Student: Which surface of the target does this antibody Fv cover? The target is ribosomal RNA large subunit methyltransferase H from a Bacteroidia bacterium.

Target sequence: MKVELLVIGKVKQGFVNEGIAEYEKRIKHFVKFKINRLPSPKIKSKDEIQIVNAESLKLLSQIDKQDNLILLEIGGKSYNTLQFSKFIDKNINGFGGKTIFLIGGAYGVSDELKKRANHKISMSEFTFTHDMAQLILLEQLYRGYTVLNKIPYHH

Starting heavy and light chains: VH: QVQLVQSGAEVKKPGASVKVSCKASGYTFTRYQMSWVRQAPGQGLEWMGWILPQIDKTSYNQKLQGRVTMTTDTSTSTAYMELRSLRSDDTAVYYCARPSKEYYASSDYWGQGTLVTVSS VL: DIVMTQSPDSLAVSLGERATINCKSSQSLGEGLLAFLRLTWYQQKPGQPPKLLIYWTSFRASGVPDRFSGSGSGTDFTLTISSLQAEDVAVYYCQSAHGKTLTFGQGTKLEIK

Co-folded model of the target and the binder:
Amino acid sequence: MKVELLVIGKVKQGFVNEGIAEYEKRIKHFVKFKINRLPSPKIKSKDEIQIVNAESLKLLSQIDKQDNLILLEIGGKSYNTLQFSKFIDKNINGFGGKTIFLIGGAYGVSDELKKRANHKISMSEFTFTHDMAQLILLEQLYRGYTVLNKIPYHH
Amino acid sequence: QVQLVQSGAEVKKPGASVKVSCKASGYTFTRYQMSWVRQAPGQGLEWMGWILPQIDKTSYNQKLQGRVTMTTDTSTSTAYMELRSLRSDDTAVYYCARPSKEYYASSDYWGQGTLVTVSS
Amino acid sequence: DIVMTQSPDSLAVSLGERATINCKSSQSLGEGLLAFLRLTWYQQKPGQPPKLLIYWTSFRASGVPDRFSGSGSGTDFTLTISSLQAEDVAVYYCQSAHGKTLTFGQGTKLEIK
């Protein structure tokens, strides 16, 4: 059983990078976890649709047919911490294969990627940058695992 | 440059409705939430709700849920807040504010405010 | 719902002295990073809209002088002005973001003694 964060592009803020590294380290105590960070595609267009399609093609190339794909998007299902811990238990631990959390670029993801997703979730009712989404997801994932393993963190 | 410009002051009678506009410029209107905050004379700030135009989603302060409607016109980059069944304690300055994506729900830009006076 | 309670309601401080404003939430904003992200401070001068002062509990917004600092975690948060200046006379508000709602403290009026 493996869990992966699939993202595109670099994180620009040092504080955010440090937070990501810390929560990655903590998550690895519960599950086999890695971050698969793809370089941004080199395209000349500033057209959002063309950027989204190029990014989504790169992301899709990293996803096997059998993979459990969890897409983070604004319109996705929201969970409180207890609900998310149950989601992890049922849909990640209960799956047994490779689970991929996917965060699209600044403009989102293609319709093809949305249709491929097995689950669509939202980490917050407020919008935030692609960089912040990574940090928020990792913190929430760690928090969910602490609840499942009865470790004091969530109150 | 980001600007939020609100409609002018209004005087209303109890039981009426008011609709305040907030015209946004200098950013991609549909990709940011717009929050509405009011402030009665001599009082603190009260959050009223937000709207996210991208997916036409709203969240309202529970105290106002039956009386407030927030909408947008994306062709004019304009947010609207309508408050119905006005009471004298609805007299306030009404602000639109943009929660920042970079600062996670911290509002980095505010409109100039719209005074709404409710009196008989 | 979360209630944000500021203390004191008003505060008079001599020029050049330290001012401290407290903000307490009725429920923990959480532990770790998400609690840190959820707390904001605003400054409001008479006749003006609020201005973003501190985001993420402790980070100064653009153009905010070094004399302003924020700290806190869990339920207890603090705004500190290390050396009060005349232009700092204002009302200060904390704000939390929790779930799908925003909540302001009642405000703290800061005056020159």

Tutor: It covers the target's loop from S124 to T129 and a neighboring helical patch that includes M132, L135 and I136. Numbering is sequential along each chain. All structures and binding effects here are computed, with none measured in a laboratory.

Student: What does light-chain K to M at position 100 do?

Tutor: It gives a predicted loss. In the reference, our best design so far, this CDR-L3 lysine lies against the target's E125. The mutant has no reliably modelled pose, so blaming the missing positive charge is only an inference.

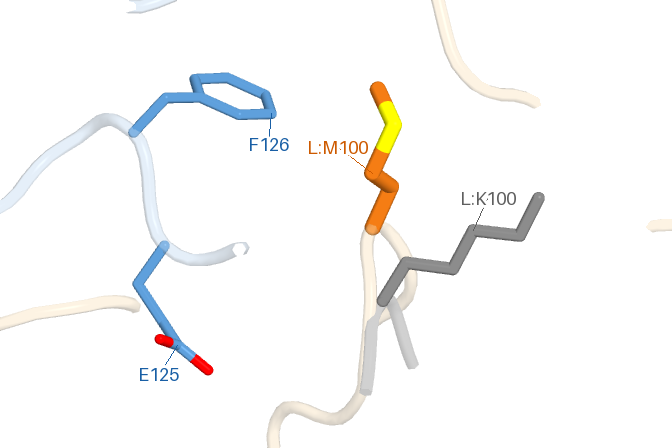
Light-chain K to M at position 100 near target E125 and F126, with the old side chain gray, the new one orange and target residues blue. In every panel, a dashed line is a polar contact in that particular model; some don't hold up in repeat predictions, and the text doesn't count them.

Student: And K to Y at that position?

Tutor: Predicted binding is weaker. Tyrosine still touches the target's E125, but heavy-chain W50 no longer does. Both replacements are uncharged, suggesting that this acidic neighbor prefers lysine's charge.

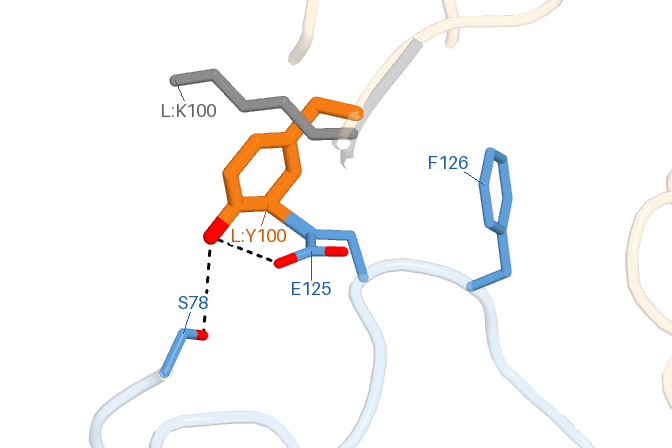
Light-chain K to Y at position 100, with target S78, E125 and F126.

Student: What about heavy-chain P to I at position 99?

Tutor: That is a predicted gain, and it becomes the reference. The CDR-H3 proline makes no consistent contact, whereas isoleucine reaches the target's F126. Its branched hydrocarbon probably helps bury the aromatic ring.

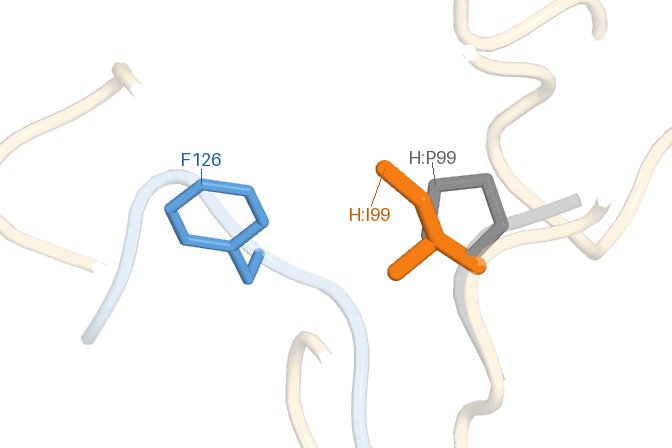
Heavy-chain P to I at position 99, with target F126.

Student: How does heavy-chain Q to H at position 33 fare?

Tutor: It is predicted to be beneficial and is carried forward. In CDR-H1, histidine keeps glutamine's hydrogen bond to the target's E125 backbone and its contact with F126, but gives up the bonds to T127. Light-chain L34 also gains contact with the target's F128. Better packing may outweigh the lost hydrogen bonds.

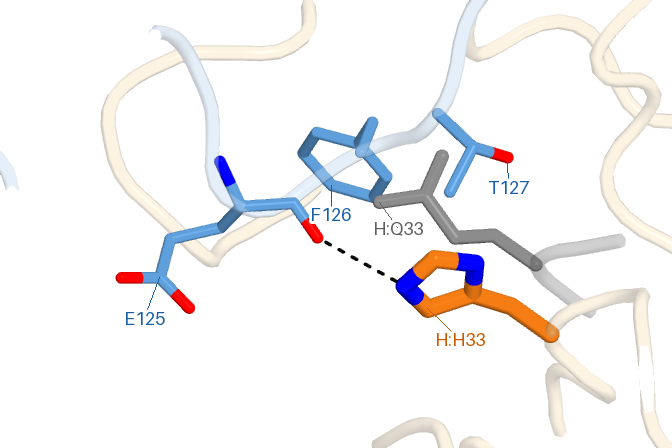
Heavy-chain Q to H at position 33, with target E125, F126 and T127.

Student: Suppose we combine heavy-chain Y to F at position 104 and S to F at position 107 with light-chain T to I at position 57 and A to L at position 61?

Tutor: Predicted binding is stronger, and all four enter the reference. Only heavy-chain 104, in CDR-H3, steadily touches the target. Losing its hydroxyl removes a hydrogen bond to S124, but the ring stays against S124, F126 and F128 and adds T127. Light-chain L33 gains the target's E139, and light-chain L37 gains F128 as heavy-chain K101 loses it. No single substitution can be credited.

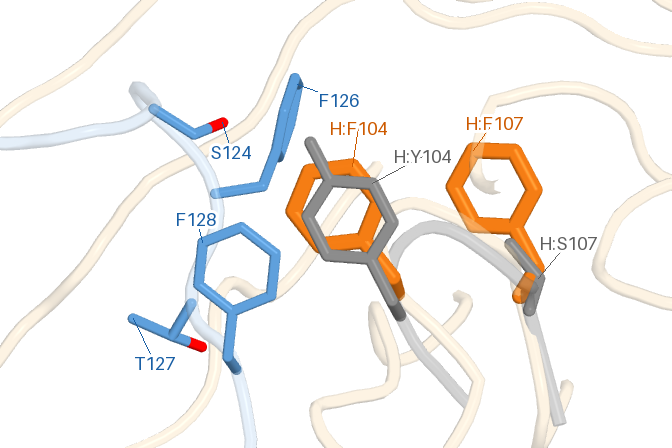
Heavy-chain Y to F at position 104 and S to F at position 107, with target S124, F126, T127 and F128.

Student: What happens with heavy-chain S to K at position 100?

Tutor: There is a large predicted loss. This CDR-H3 serine only grazes the target's T127, and lysine finds no lasting partner. The contacts do not explain so large an effect; perhaps the longer side chain disturbs the loop.

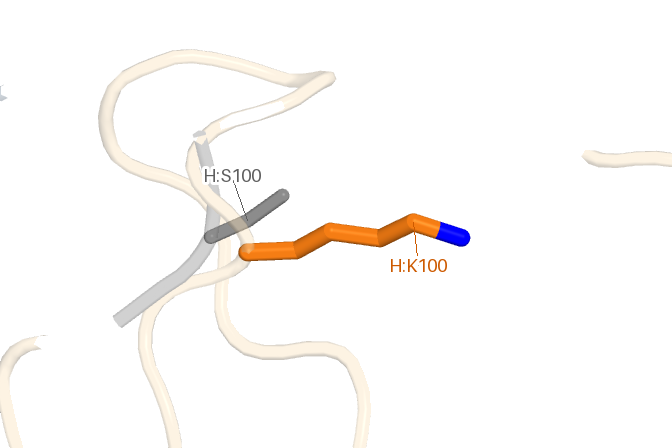
Heavy-chain S to K at position 100, with no target residue close enough to draw.

Student: Consider light-chain E to G at position 31, L to E at position 34, G to L at position 99 and L to G at position 102.

Tutor: Predicted binding is far weaker, with no dependable pose. In the reference, these residues respectively touch the target's H154, pack against F128 and I136, skim E125 and F126, and rest on F126. Swapping nonpolar leucines for a charge and a glycine could be costly, but the effects cannot be separated.

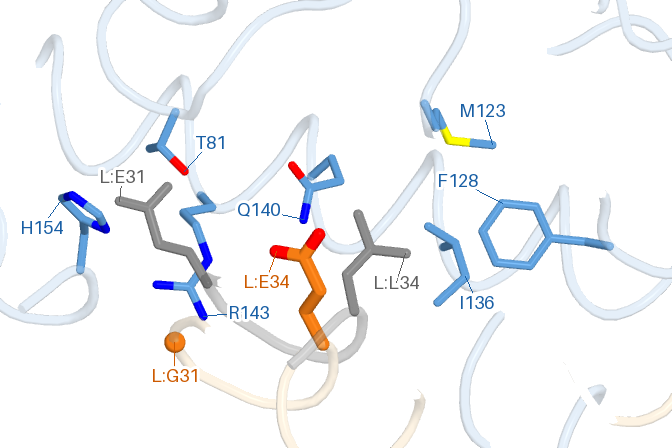
Light-chain L to E at position 34 and E to G at position 31, overlaid on the earlier pose, with target T81, M123, F128, I136, Q140, R143 and H154.

Student: And light-chain L to H at position 34, L to W at position 37, G to M at position 99 and T to L at position 101?

Tutor: The set is predicted to be strongly deleterious, and its pose is uncertain. In the reference, the two CDR-L1 leucines together cover the target's F128, M132 and I136, while the other two residues make only glancing contact. Rigid rings may fit that patch poorly, though the cause is not isolated.

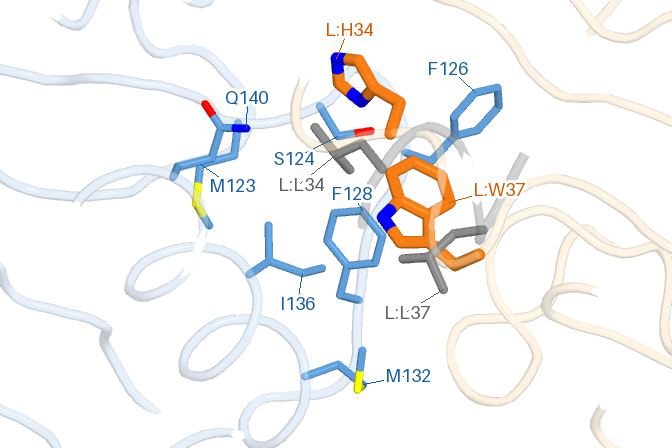
Light-chain L to W at position 37 and L to H at position 34, with target M123, S124, F126, F128, M132, I136 and Q140.

Student: What about light-chain T to V at position 101 alone?

Tutor: It is predicted to be neutral, so the reference stands. These similarly shaped side chains both just brush the target's F126 from CDR-L3, suggesting the hydroxyl matters little.

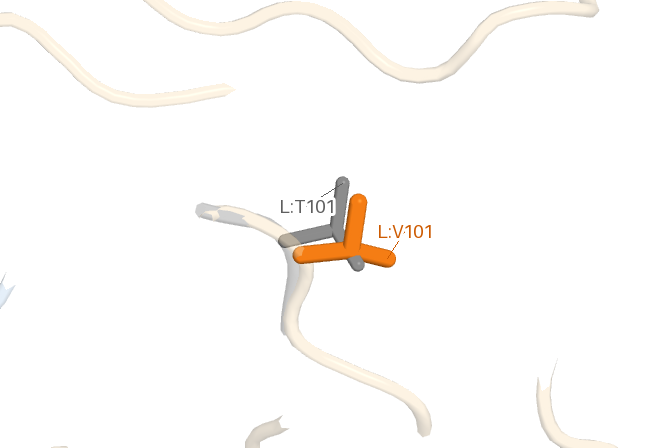
Light-chain T to V at position 101, with no target residue close enough to draw.

Student: Light-chain L to D at position 37?

Tutor: A large predicted loss follows. Leucine nestles against the target's F128, M132 and I136, whereas aspartate holds none of them. Heavy-chain F104 also loses the target's S124 and F126. A short, charged side chain probably cannot cover this oily surface.

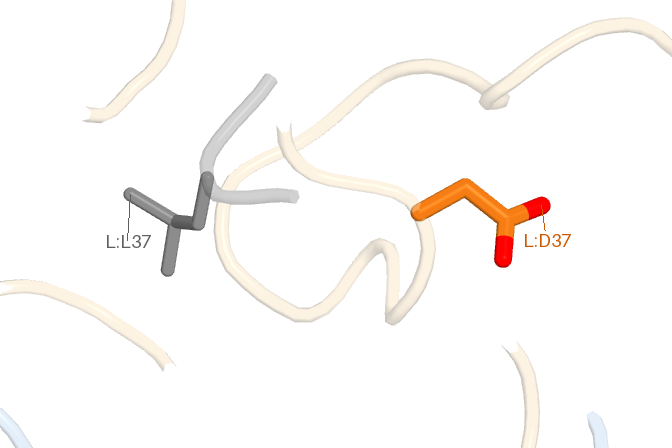
Light-chain L to D at position 37, with the old binder overlaid on the new pose and no target residue close enough to draw.

Student: How does light-chain G to R at position 99 do?

Tutor: Predicted binding is about the same, and glycine stays. Either residue only skims the target's E125 and F126. Arginine forms no salt bridge with E125, so proximity to an acid is apparently not enough.

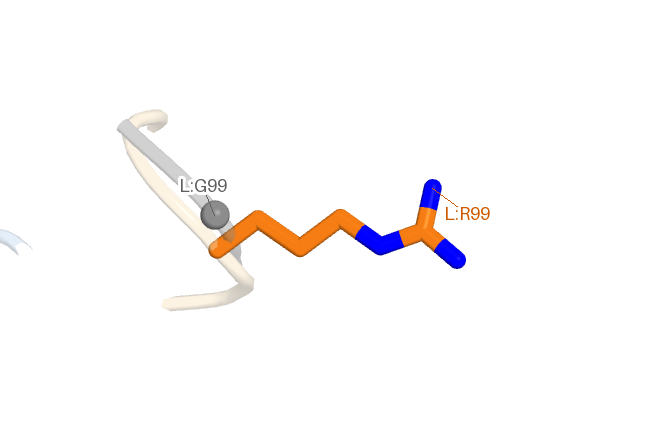
Light-chain G to R at position 99, with no target residue close enough to draw.

Student: And light-chain T to E at position 101?

Tutor: It is predicted to be neutral and is not kept. Glutamate, like threonine, hardly meets the target's F126. Tolerance of both valine and a charge suggests a peripheral position.

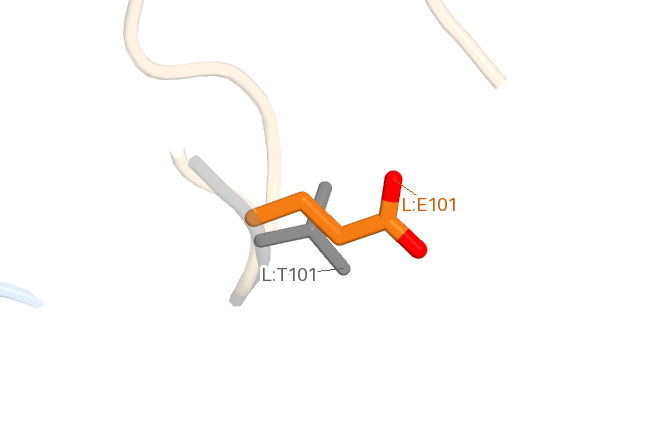
Light-chain T to E at position 101, with no target residue close enough to draw.

Student: What does heavy-chain H to Q at position 33 give?

Tutor: A predicted loss. Glutamine restores a hydrogen bond to the target's T127 backbone, and several contacts return elsewhere, but light-chain L34 and L37 both lose the target's F128. This agrees with the forward substitution: histidine seems to support better packing across the interface.

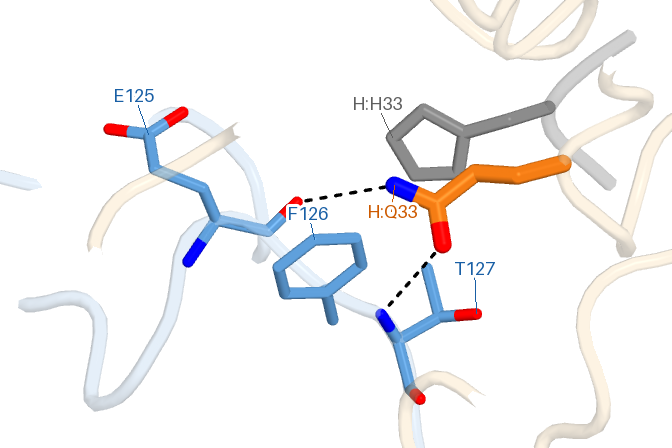
Heavy-chain H to Q at position 33, with target E125, F126 and T127.

Student: What if heavy-chain R to Y at position 31 and L to M at position 52 join light-chain E to S at position 31 and L to R at position 33?

Tutor: Predicted binding is much weaker. Heavy-chain 31 trades its salt bridge with the target's E48 for a hydrogen bond and loses Y107, while 52 keeps I74. Light-chain 31 moves from H154 to a backbone hydrogen bond with R143, and 33 leaves L135, I136 and E139 for E22 and Y23. Light-chain L34 and L37 also lose the target's F128. Any of these changes could contribute.

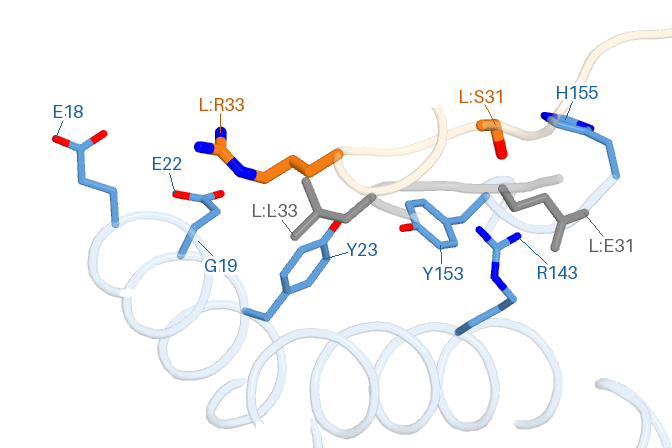
Light-chain L to R at position 33 and E to S at position 31, with the old binder overlaid on the new pose, and target E18, G19, E22, Y23, R143, Y153 and H155.

Student: How about light-chain L to W at position 37 by itself?

Tutor: It is predicted to be deleterious, though less so than aspartate. Tryptophan keeps the target's M132 and I136 but loses F128. Light-chain L34 loses F128 too, and L33 loses I136. The site appears to need leucine's size as well as its nonpolar character.

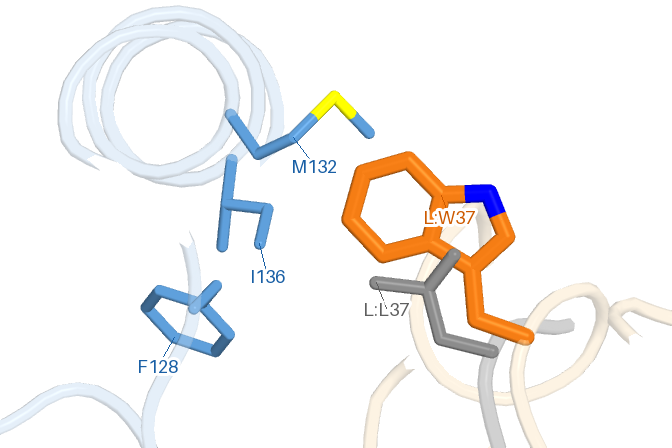
Light-chain L to W at position 37, with target F128, M132 and I136.

Student: And heavy-chain F to L at position 104?

Tutor: Predicted binding is weaker. Leucine retains the target's F126 and F128 but misses S124 and T127. Light-chain L37 loses F128, while heavy-chain K101 gains it and a backbone hydrogen bond to T129. A broad, flat ring probably spans this target loop better.

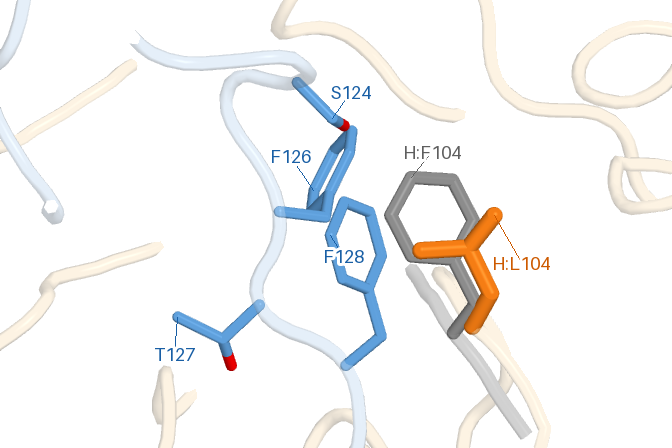
Heavy-chain F to L at position 104, with target S124, F126, T127 and F128.

Student: What comes of heavy-chain L to R at position 52 with light-chain E to D at position 31, G to L at position 32 and R to V at position 38?

Tutor: They bring a large predicted loss and no trustworthy pose. In the reference, heavy-chain L52 in CDR-H2 meets the target's I74, and light-chain E31 meets H154. Light-chain G32 grazes E139 and R143, and R38 grazes S124. Charge beside I74 or a reshaped CDR-L1 might be responsible, but the contacts cannot decide.

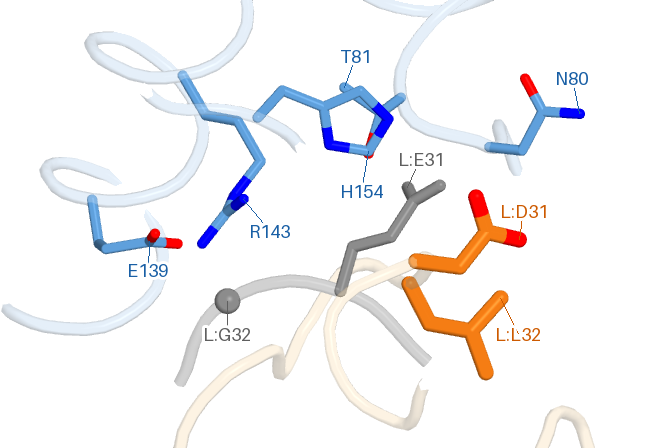
Light-chain E to D at position 31 and G to L at position 32, with target N80, T81, E139, R143 and H154.

Student: Which design is best overall?

Tutor: The one carrying heavy-chain H33, I99, F104 and F107 with light-chain I57 and L61. Its predicted binding is far stronger than the start's, and its interface is modelled with confidence.

Final sequences: VH: QVQLVQSGAEVKKPGASVKVSCKASGYTFTRYHMSWVRQAPGQGLEWMGWILPQIDKTSYNQKLQGRVTMTTDTSTSTAYMELRSLRSDDTAVYYCARISKEYFASFDYWGQGTLVTVSS VL: DIVMTQSPDSLAVSLGERATINCKSSQSLGEGLLAFLRLTWYQQKPGQPPKLLIYWISFRLSGVPDRFSGSGSGTDFTLTISSLQAEDVAVYYCQSAHGKTLTFGQGTKLEIK

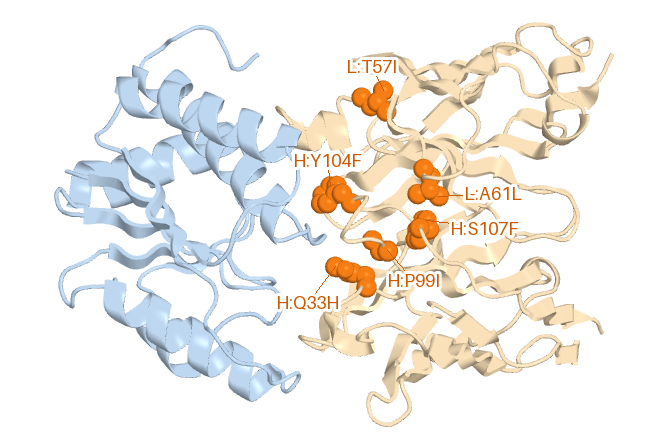
The whole final complex, with the target pale blue, the binder pale orange and side chains that differ from the start as orange spheres.

Student: So what does this target want from a binder?

Tutor: The predictions favor close packing around the target's F126 and F128, using histidine at heavy-chain 33, isoleucine at 99 and an aromatic ring at 104. They favor leucine at light-chain 37 against the target's F128, M132 and I136, and lysine at light-chain 100 beside E125.

Light-chain L33 and L34 extend the nonpolar cover, and heavy-chain R31 and K57 form salt bridges with the target's E48 and E125, though none of these was changed alone. Light-chain 99 and 101 tolerate the single substitutions tried. The predictions argue against lysine at heavy-chain 100, an acid or a bulky ring at light-chain 37, and extra hydrogen bonds that come at the expense of leucine packing against the target's F128.